# Side-chain replacements in a minibinder against a DUF1259 domain-containing protein

The target is a DUF1259 domain-containing protein.

Target sequence: MPKLADIIGGMVITSSPICVVQRLRNIPASILGRRNRSPLALPFTLSFEDNKGGRTLNLGETVILQKEINPFMSALRKRELIVTAVHNHWLFDEPRLMYMHWENVGDPFDFAQKRLDAAREAGLFKHR

Starting binder: DEEVEEVIAALLIYRMSNGPLTEESAYRTTSRVFRRNGVHRYSDREKRRLAKRIVEALRAEAQQ

All structures and binding outcomes here come from computation, not from experiment.

## Ile13Met

What happens when Ile13Met puts a longer, flexible side chain on the binder's first helix? The variant is a poorer predicted binder. Ile13 rests against the target's hydrophobic Phe48, Pro108 and Phe109, whereas the methionine variant cannot be placed reliably. Shape may therefore matter here as well as hydrophobicity. The starting design remains the template, the best design so far, on which each new variant is built.

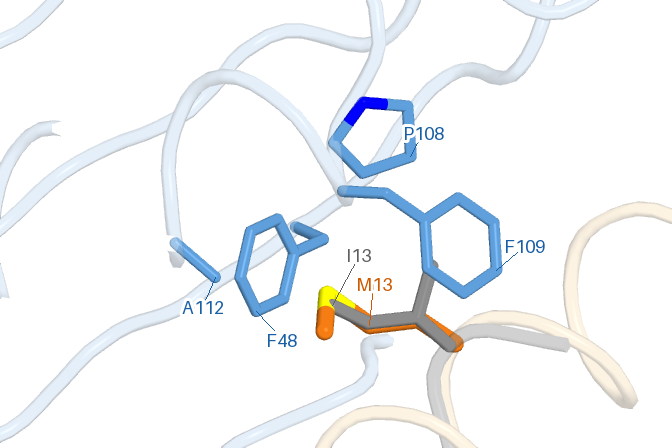
Ile13Met, with the old side chain in gray, the new one in orange, and target Phe48, Pro108, Phe109 and Ala112 in blue. In every panel, a dashed line is a polar contact in that particular model; the description keeps to bonds found in a majority of the models.

## Arg53Glu

How does Arg53Glu, a charge reversal in the third helix, fare? The modelled interface improves. Arg53 lay against target Leu4, which glutamate only grazes, so that contact does not explain the gain. Elsewhere, binder Glu6 gains a salt bridge to target Arg23, while binder Glu3 loses one to Arg120 and some first-helix packing disappears. Glu53 joins the template.

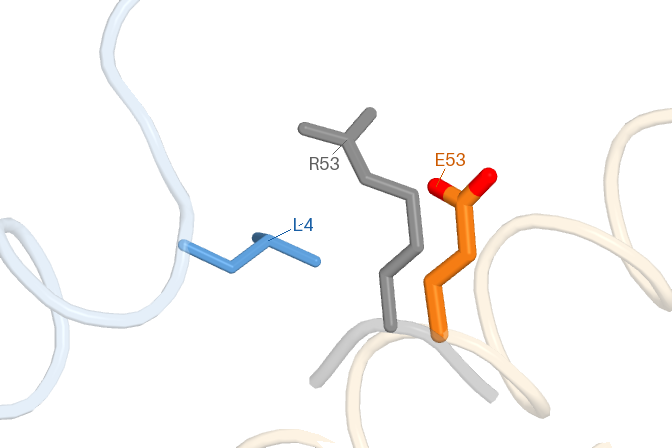
Arg53Glu beside target Leu4.

## Glu2Tyr and Ala9Ile

What follows from pairing Glu2Tyr with Ala9Ile in the first helix? This variant is expected to be a far stronger binder. Position 2 trades salt bridges with target Arg23 and Arg120 for a hydrogen bond to Arg120. Ile9 settles against target Met11 and Val21, which alanine scarcely reached. Burying more hydrophobic surface plausibly helps, but neither replacement can be credited alone. Both are carried forward.

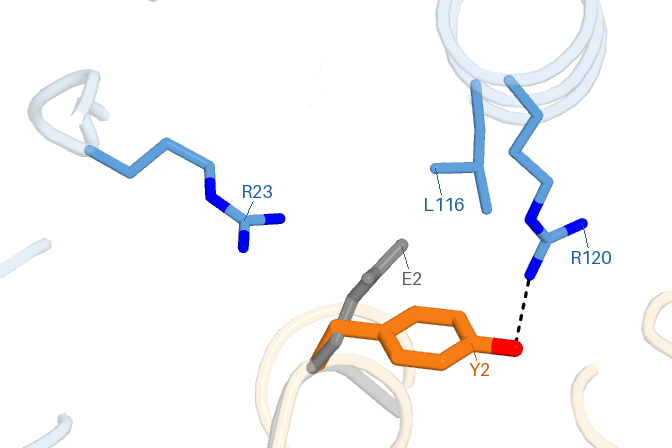
Glu2Tyr with target Arg23, Leu116 and Arg120.

## Thr29Tyr and Ile54Val

Do Thr29Tyr in the second helix and Ile54Val in the third make a difference? Predicted binding is about the same. Tyr29 leans on target Phe109, which threonine only brushed, and the smaller Val54 keeps isoleucine's contact with target Leu4. An added contact need not bring a net gain, and neither replacement is kept.

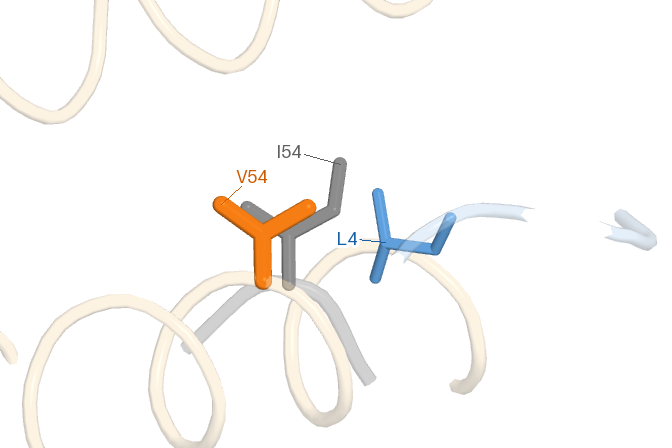
Ile54Val beside target Leu4.

## Ile8Tyr

How does the first helix respond to Ile8Tyr? By the model, the variant is far less likely to bind. The binder's Ile8 nestles against the target's own Ile8 and Met11; with tyrosine, no dependable arrangement emerges. A bulky ring with a polar tip may fit this nonpolar patch badly.

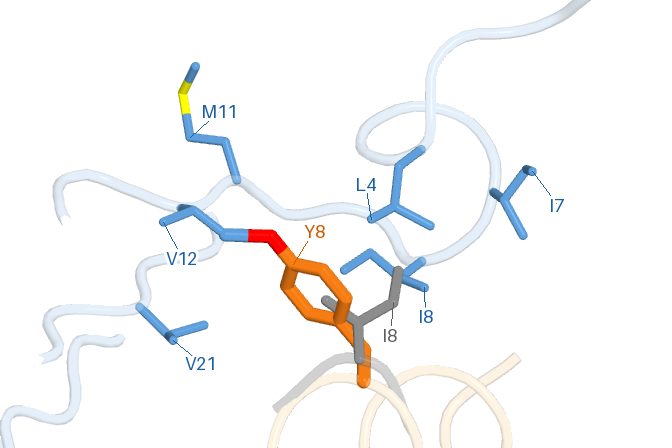
Ile8Tyr among target residues including Ile7, Ile8 and Met11.

## Asn37Ala

What does Asn37Ala, which removes an amide from the second helix, do? It is computed to be unfavorable. Asn37 hydrogen-bonds to target Gln113 and Arg120, while alanine makes only a glancing contact with Arg120. A methyl group cannot supply those bonds, which probably accounts for the loss.

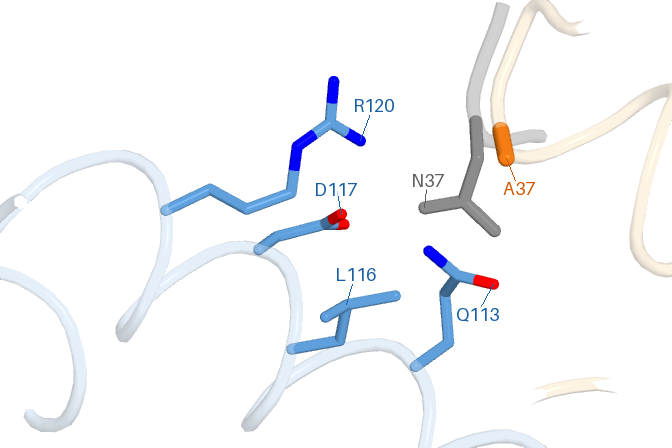
Asn37Ala with target Gln113, Leu116, Asp117 and Arg120.

## Arg36Thr

And Arg36Thr, one position earlier? The result is a far poorer predicted binder. Arg36 lies along target Gln113, but the threonine variant has no trustworthy placement. Threonine lacks arginine's reach and charge and is less suited to a helix, any of which could contribute.

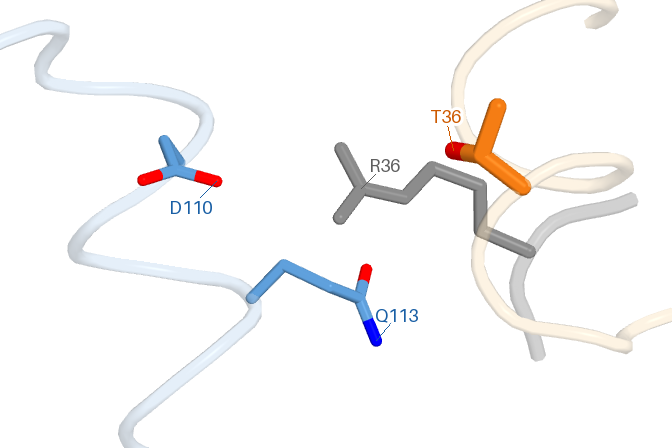
Arg36Thr, with the variant laid onto the earlier design's pose, near target Asp110 and Gln113.

## Arg36His

What if the same position takes a ring, through Arg36His? The modelled interface deteriorates sharply. Histidine still meets target Gln113, and binder Tyr42 gains a contact with target Met1, so the contacts leave the drop unexplained. Both replacements here are shorter and largely uncharged, suggesting that arginine's length or charge matters. The template keeps Arg36.

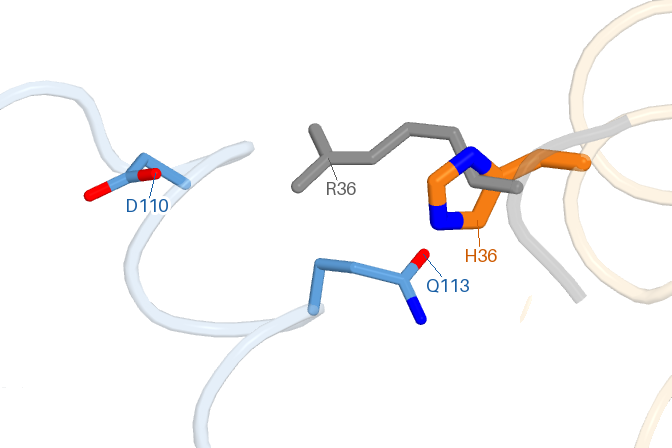
Arg36His near target Asp110 and Gln113.

## Ile13Trp and Glu53Met

How do Ile13Trp and Glu53Met perform together? The variant is expected to be a much weaker binder. In the template, Ile13 sits on target Phe48, Pro108 and Phe109, and Glu53 skims target Leu4; the new complex is too uncertain to read. Crowding by tryptophan would agree with the Ile13Met result, though Met53 may share the blame.

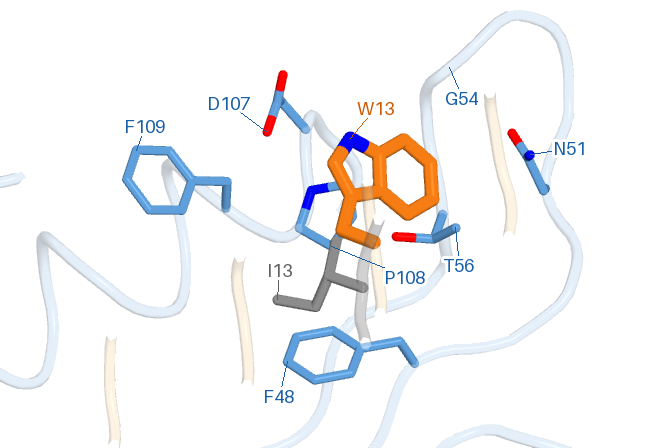
Ile13Trp among target residues including Phe48, Pro108 and Phe109.

## Ile8Leu

Does moving a side-chain branch, as in Ile8Leu, matter? It gives a poorer predicted binder. Leucine retains the contact with target Met11 but loses target Ile8, and new contacts from binder Tyr42 and Leu50 to target Met1 do not compensate. Together with Ile8Tyr, this suggests that the patch suits isoleucine's particular shape.

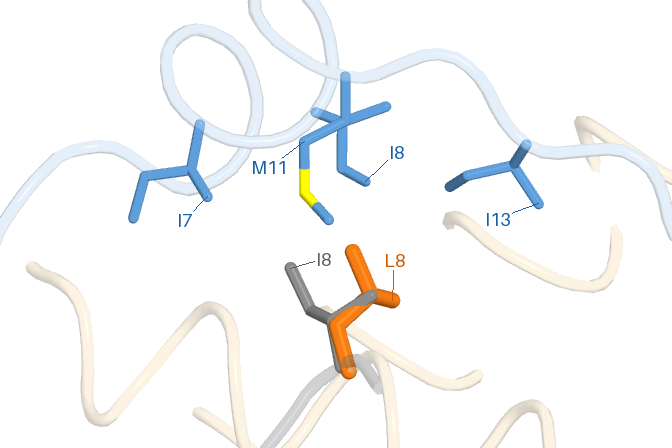
Ile8Leu with target Ile7, Ile8, Met11 and Ile13.

## Glu6Asp

What comes of Glu6Asp, which shortens an acidic side chain in the first helix? It is computed to be strongly unfavorable. Glu6 forms a salt bridge with target Arg115 and rests on Leu116, whereas the aspartate variant cannot be positioned with confidence. The charge is unchanged, so lost reach or aspartate's lower helix propensity is a likelier cause.

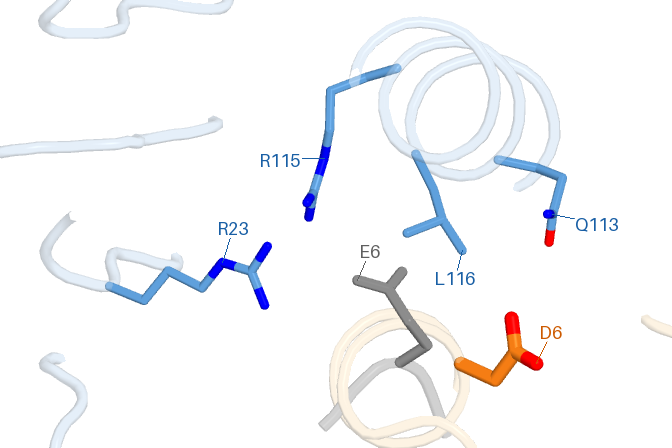
Glu6Asp with target Arg23, Gln113, Arg115 and Leu116.

## Ile13Pro

Where does Ile13Pro leave the design? It is much less likely to bind, by the model. Proline touches target Phe48 and Pro108 but not Phe109. The binder shifts, and its Tyr14 leaves Phe109 as its Val33 arrives there. Proline lacks the backbone hydrogen needed for helical hydrogen bonding and may distort the first helix.

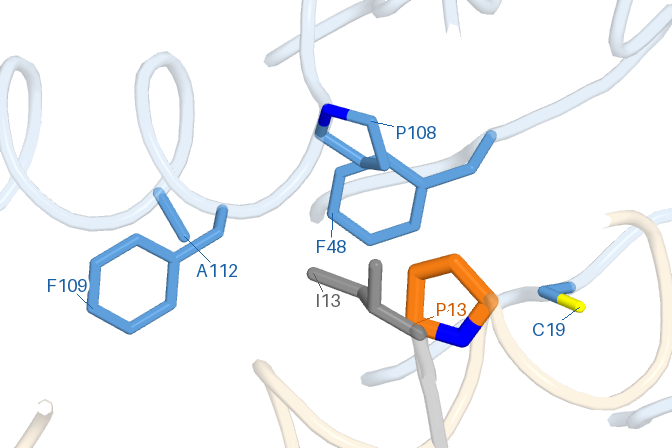
Ile13Pro near target residues including Phe48, Pro108 and Phe109.

## Asn37Asp

What is the effect of turning an amide into an acid with Asn37Asp? The modelled interface deteriorates. Asp37 keeps the hydrogen bond to target Gln113 but loses the one to Arg120, despite their opposite charges. Binder Leu12 also gains target Val21, while binder Ala10 loses Phe109. Both replacements of Asn37 give up the Arg120 bond, which points to its value.

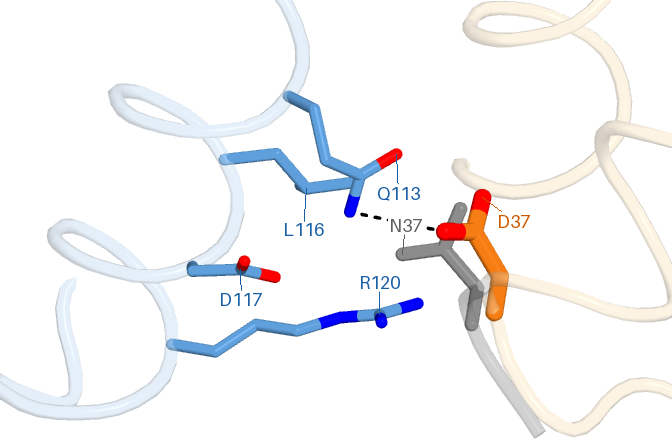
Asn37Asp with target Gln113, Leu116, Asp117 and Arg120.

## Met16Leu

How does Met16Leu, late in the first helix, turn out? The variant is a far poorer predicted binder. Met16 presses against target Phe48, but leucine finds no consistent partner and the binder sits differently on the target. Methionine's flexible, unbranched chain may reach where a branched one cannot.

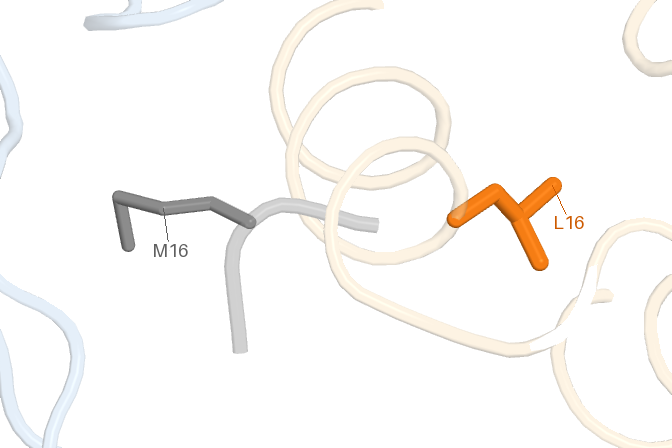
Met16Leu, with the old binder laid onto the new pose and no target residue close enough to draw.

## Glu6Asp and Glu53Ser

What happens when Glu6Asp is combined with Glu53Ser? A much weaker binder is expected. No reliable complex remains to compare with Glu6's hold on target Arg115 and Leu116, or Glu53's light touch on Leu4. Glu6Asp alone was enough for a large predicted loss, so serine's own effect is unclear.

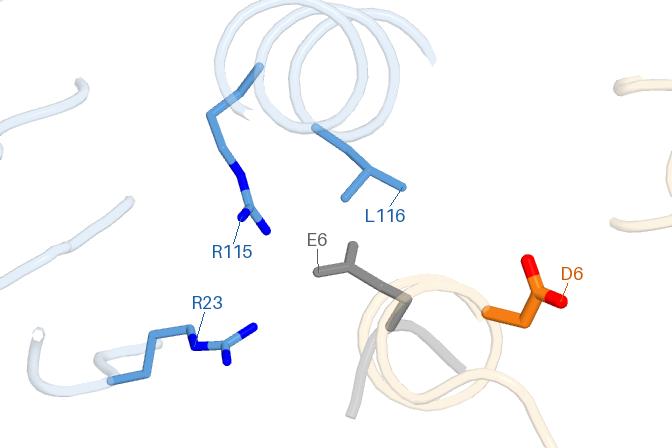
Glu6Asp beside target Arg23, Arg115 and Leu116.

## Met16Asn

How does a polar side chain fare in Met16Asn? The model makes this variant less likely to bind. Asn16 hydrogen-bonds to the backbone of target Ser15 and touches Cys19, but gives up Phe48. Leucine lost that contact too, suggesting that methionine's fit against the aromatic ring is worth preserving.

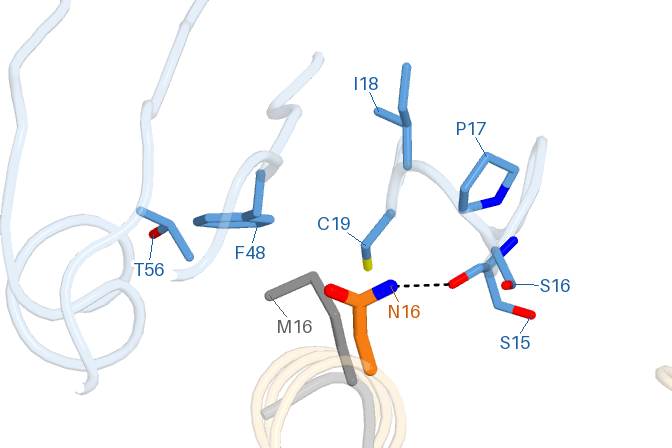
Met16Asn among target residues including Ser15, Cys19 and Phe48.

## Tyr14Phe and Glu53Arg

What do Tyr14Phe, removing a first-helix hydroxyl, and Glu53Arg, restoring the starting residue, do together? The modelled interface deteriorates greatly. The binder adopts a different placement: position 14 moves from target Phe109 to Cys19, Glu49, Asn51 and Thr56, and position 53 from Leu4 to Ile7. Arg53 was already the less favored choice, but the two effects cannot be separated.

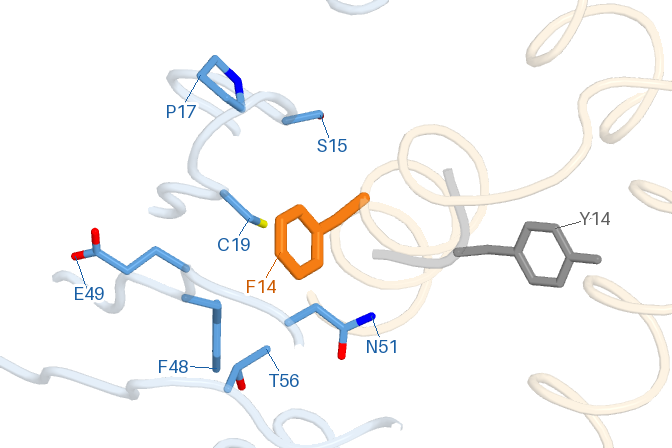
Tyr14Phe, with the old binder laid onto the new pose, near target residues including Cys19, Glu49, Asn51 and Thr56.

## Ile13Ala

What does trimming a side chain with Ile13Ala do? The variant is a better predicted binder and becomes the template. Alanine still contacts target Phe48, Pro108 and Phe109. Binder Ile9 now reaches target Arg23, and binder Leu12 reaches Cys19 and Val21, although binder Tyr14 loses Phe109 and binder Arg15 loses its hydrogen bond to Ser15. A small, helix-friendly residue may let the helix seat more closely, which would also fit the results with methionine, tryptophan and proline.

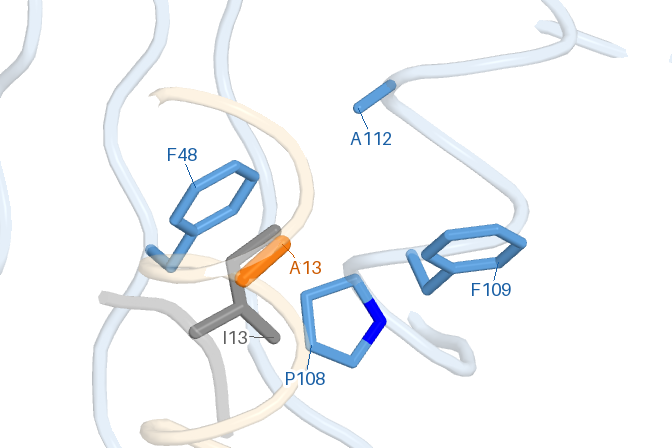
Ile13Ala with target Phe48, Pro108, Phe109 and Ala112.

## Glu2Tyr, Ala9Ile, Ile13Ala and Arg53Glu together

The best design of the series carries these four replacements. It is a far better predicted binder than the start, and its interface is modelled with confidence.

Final binder: DYEVEEVIIALLAYRMSNGPLTEESAYRTTSRVFRRNGVHRYSDREKRRLAKEIVEALRAEAQQ

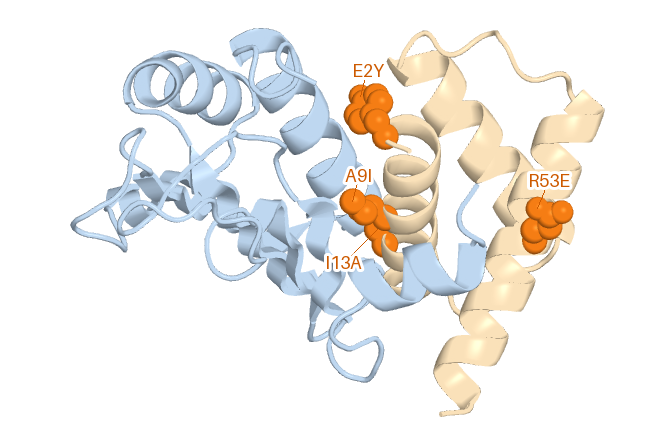
The final complex, with the target in pale blue, the binder in pale orange and side chains that differ from the start as orange spheres.

## What this target wants from a binder

The predictions favor a first helix with a closely fitted hydrophobic face: Ile8 against target Ile8 and Met11, Ile9 against Met11 and Val21, Leu12 against Cys19 and Val21, a small Ala13 against Phe48, Pro108 and Phe109, and a flexible Met16 against Phe48. Binder Tyr2, favored jointly with Ile9, ends up on target Arg23 and Leu116.

Around that face, they favor specific polar partners. Binder Glu6 pairs with target Arg23 and Arg115, binder Arg36 lies along target Gln113 and pairs with Asp117, and binder Asn37 hydrogen-bonds to target Arg120. At binder position 53, glutamate is preferred to arginine.

The predictions argue against longer side chains or proline at binder position 13, tyrosine or leucine at 8, shorter side chains at 6, 16 and 36, and alanine or aspartate at 37. Even a conservative replacement can be costly in the model when it changes reach or branching.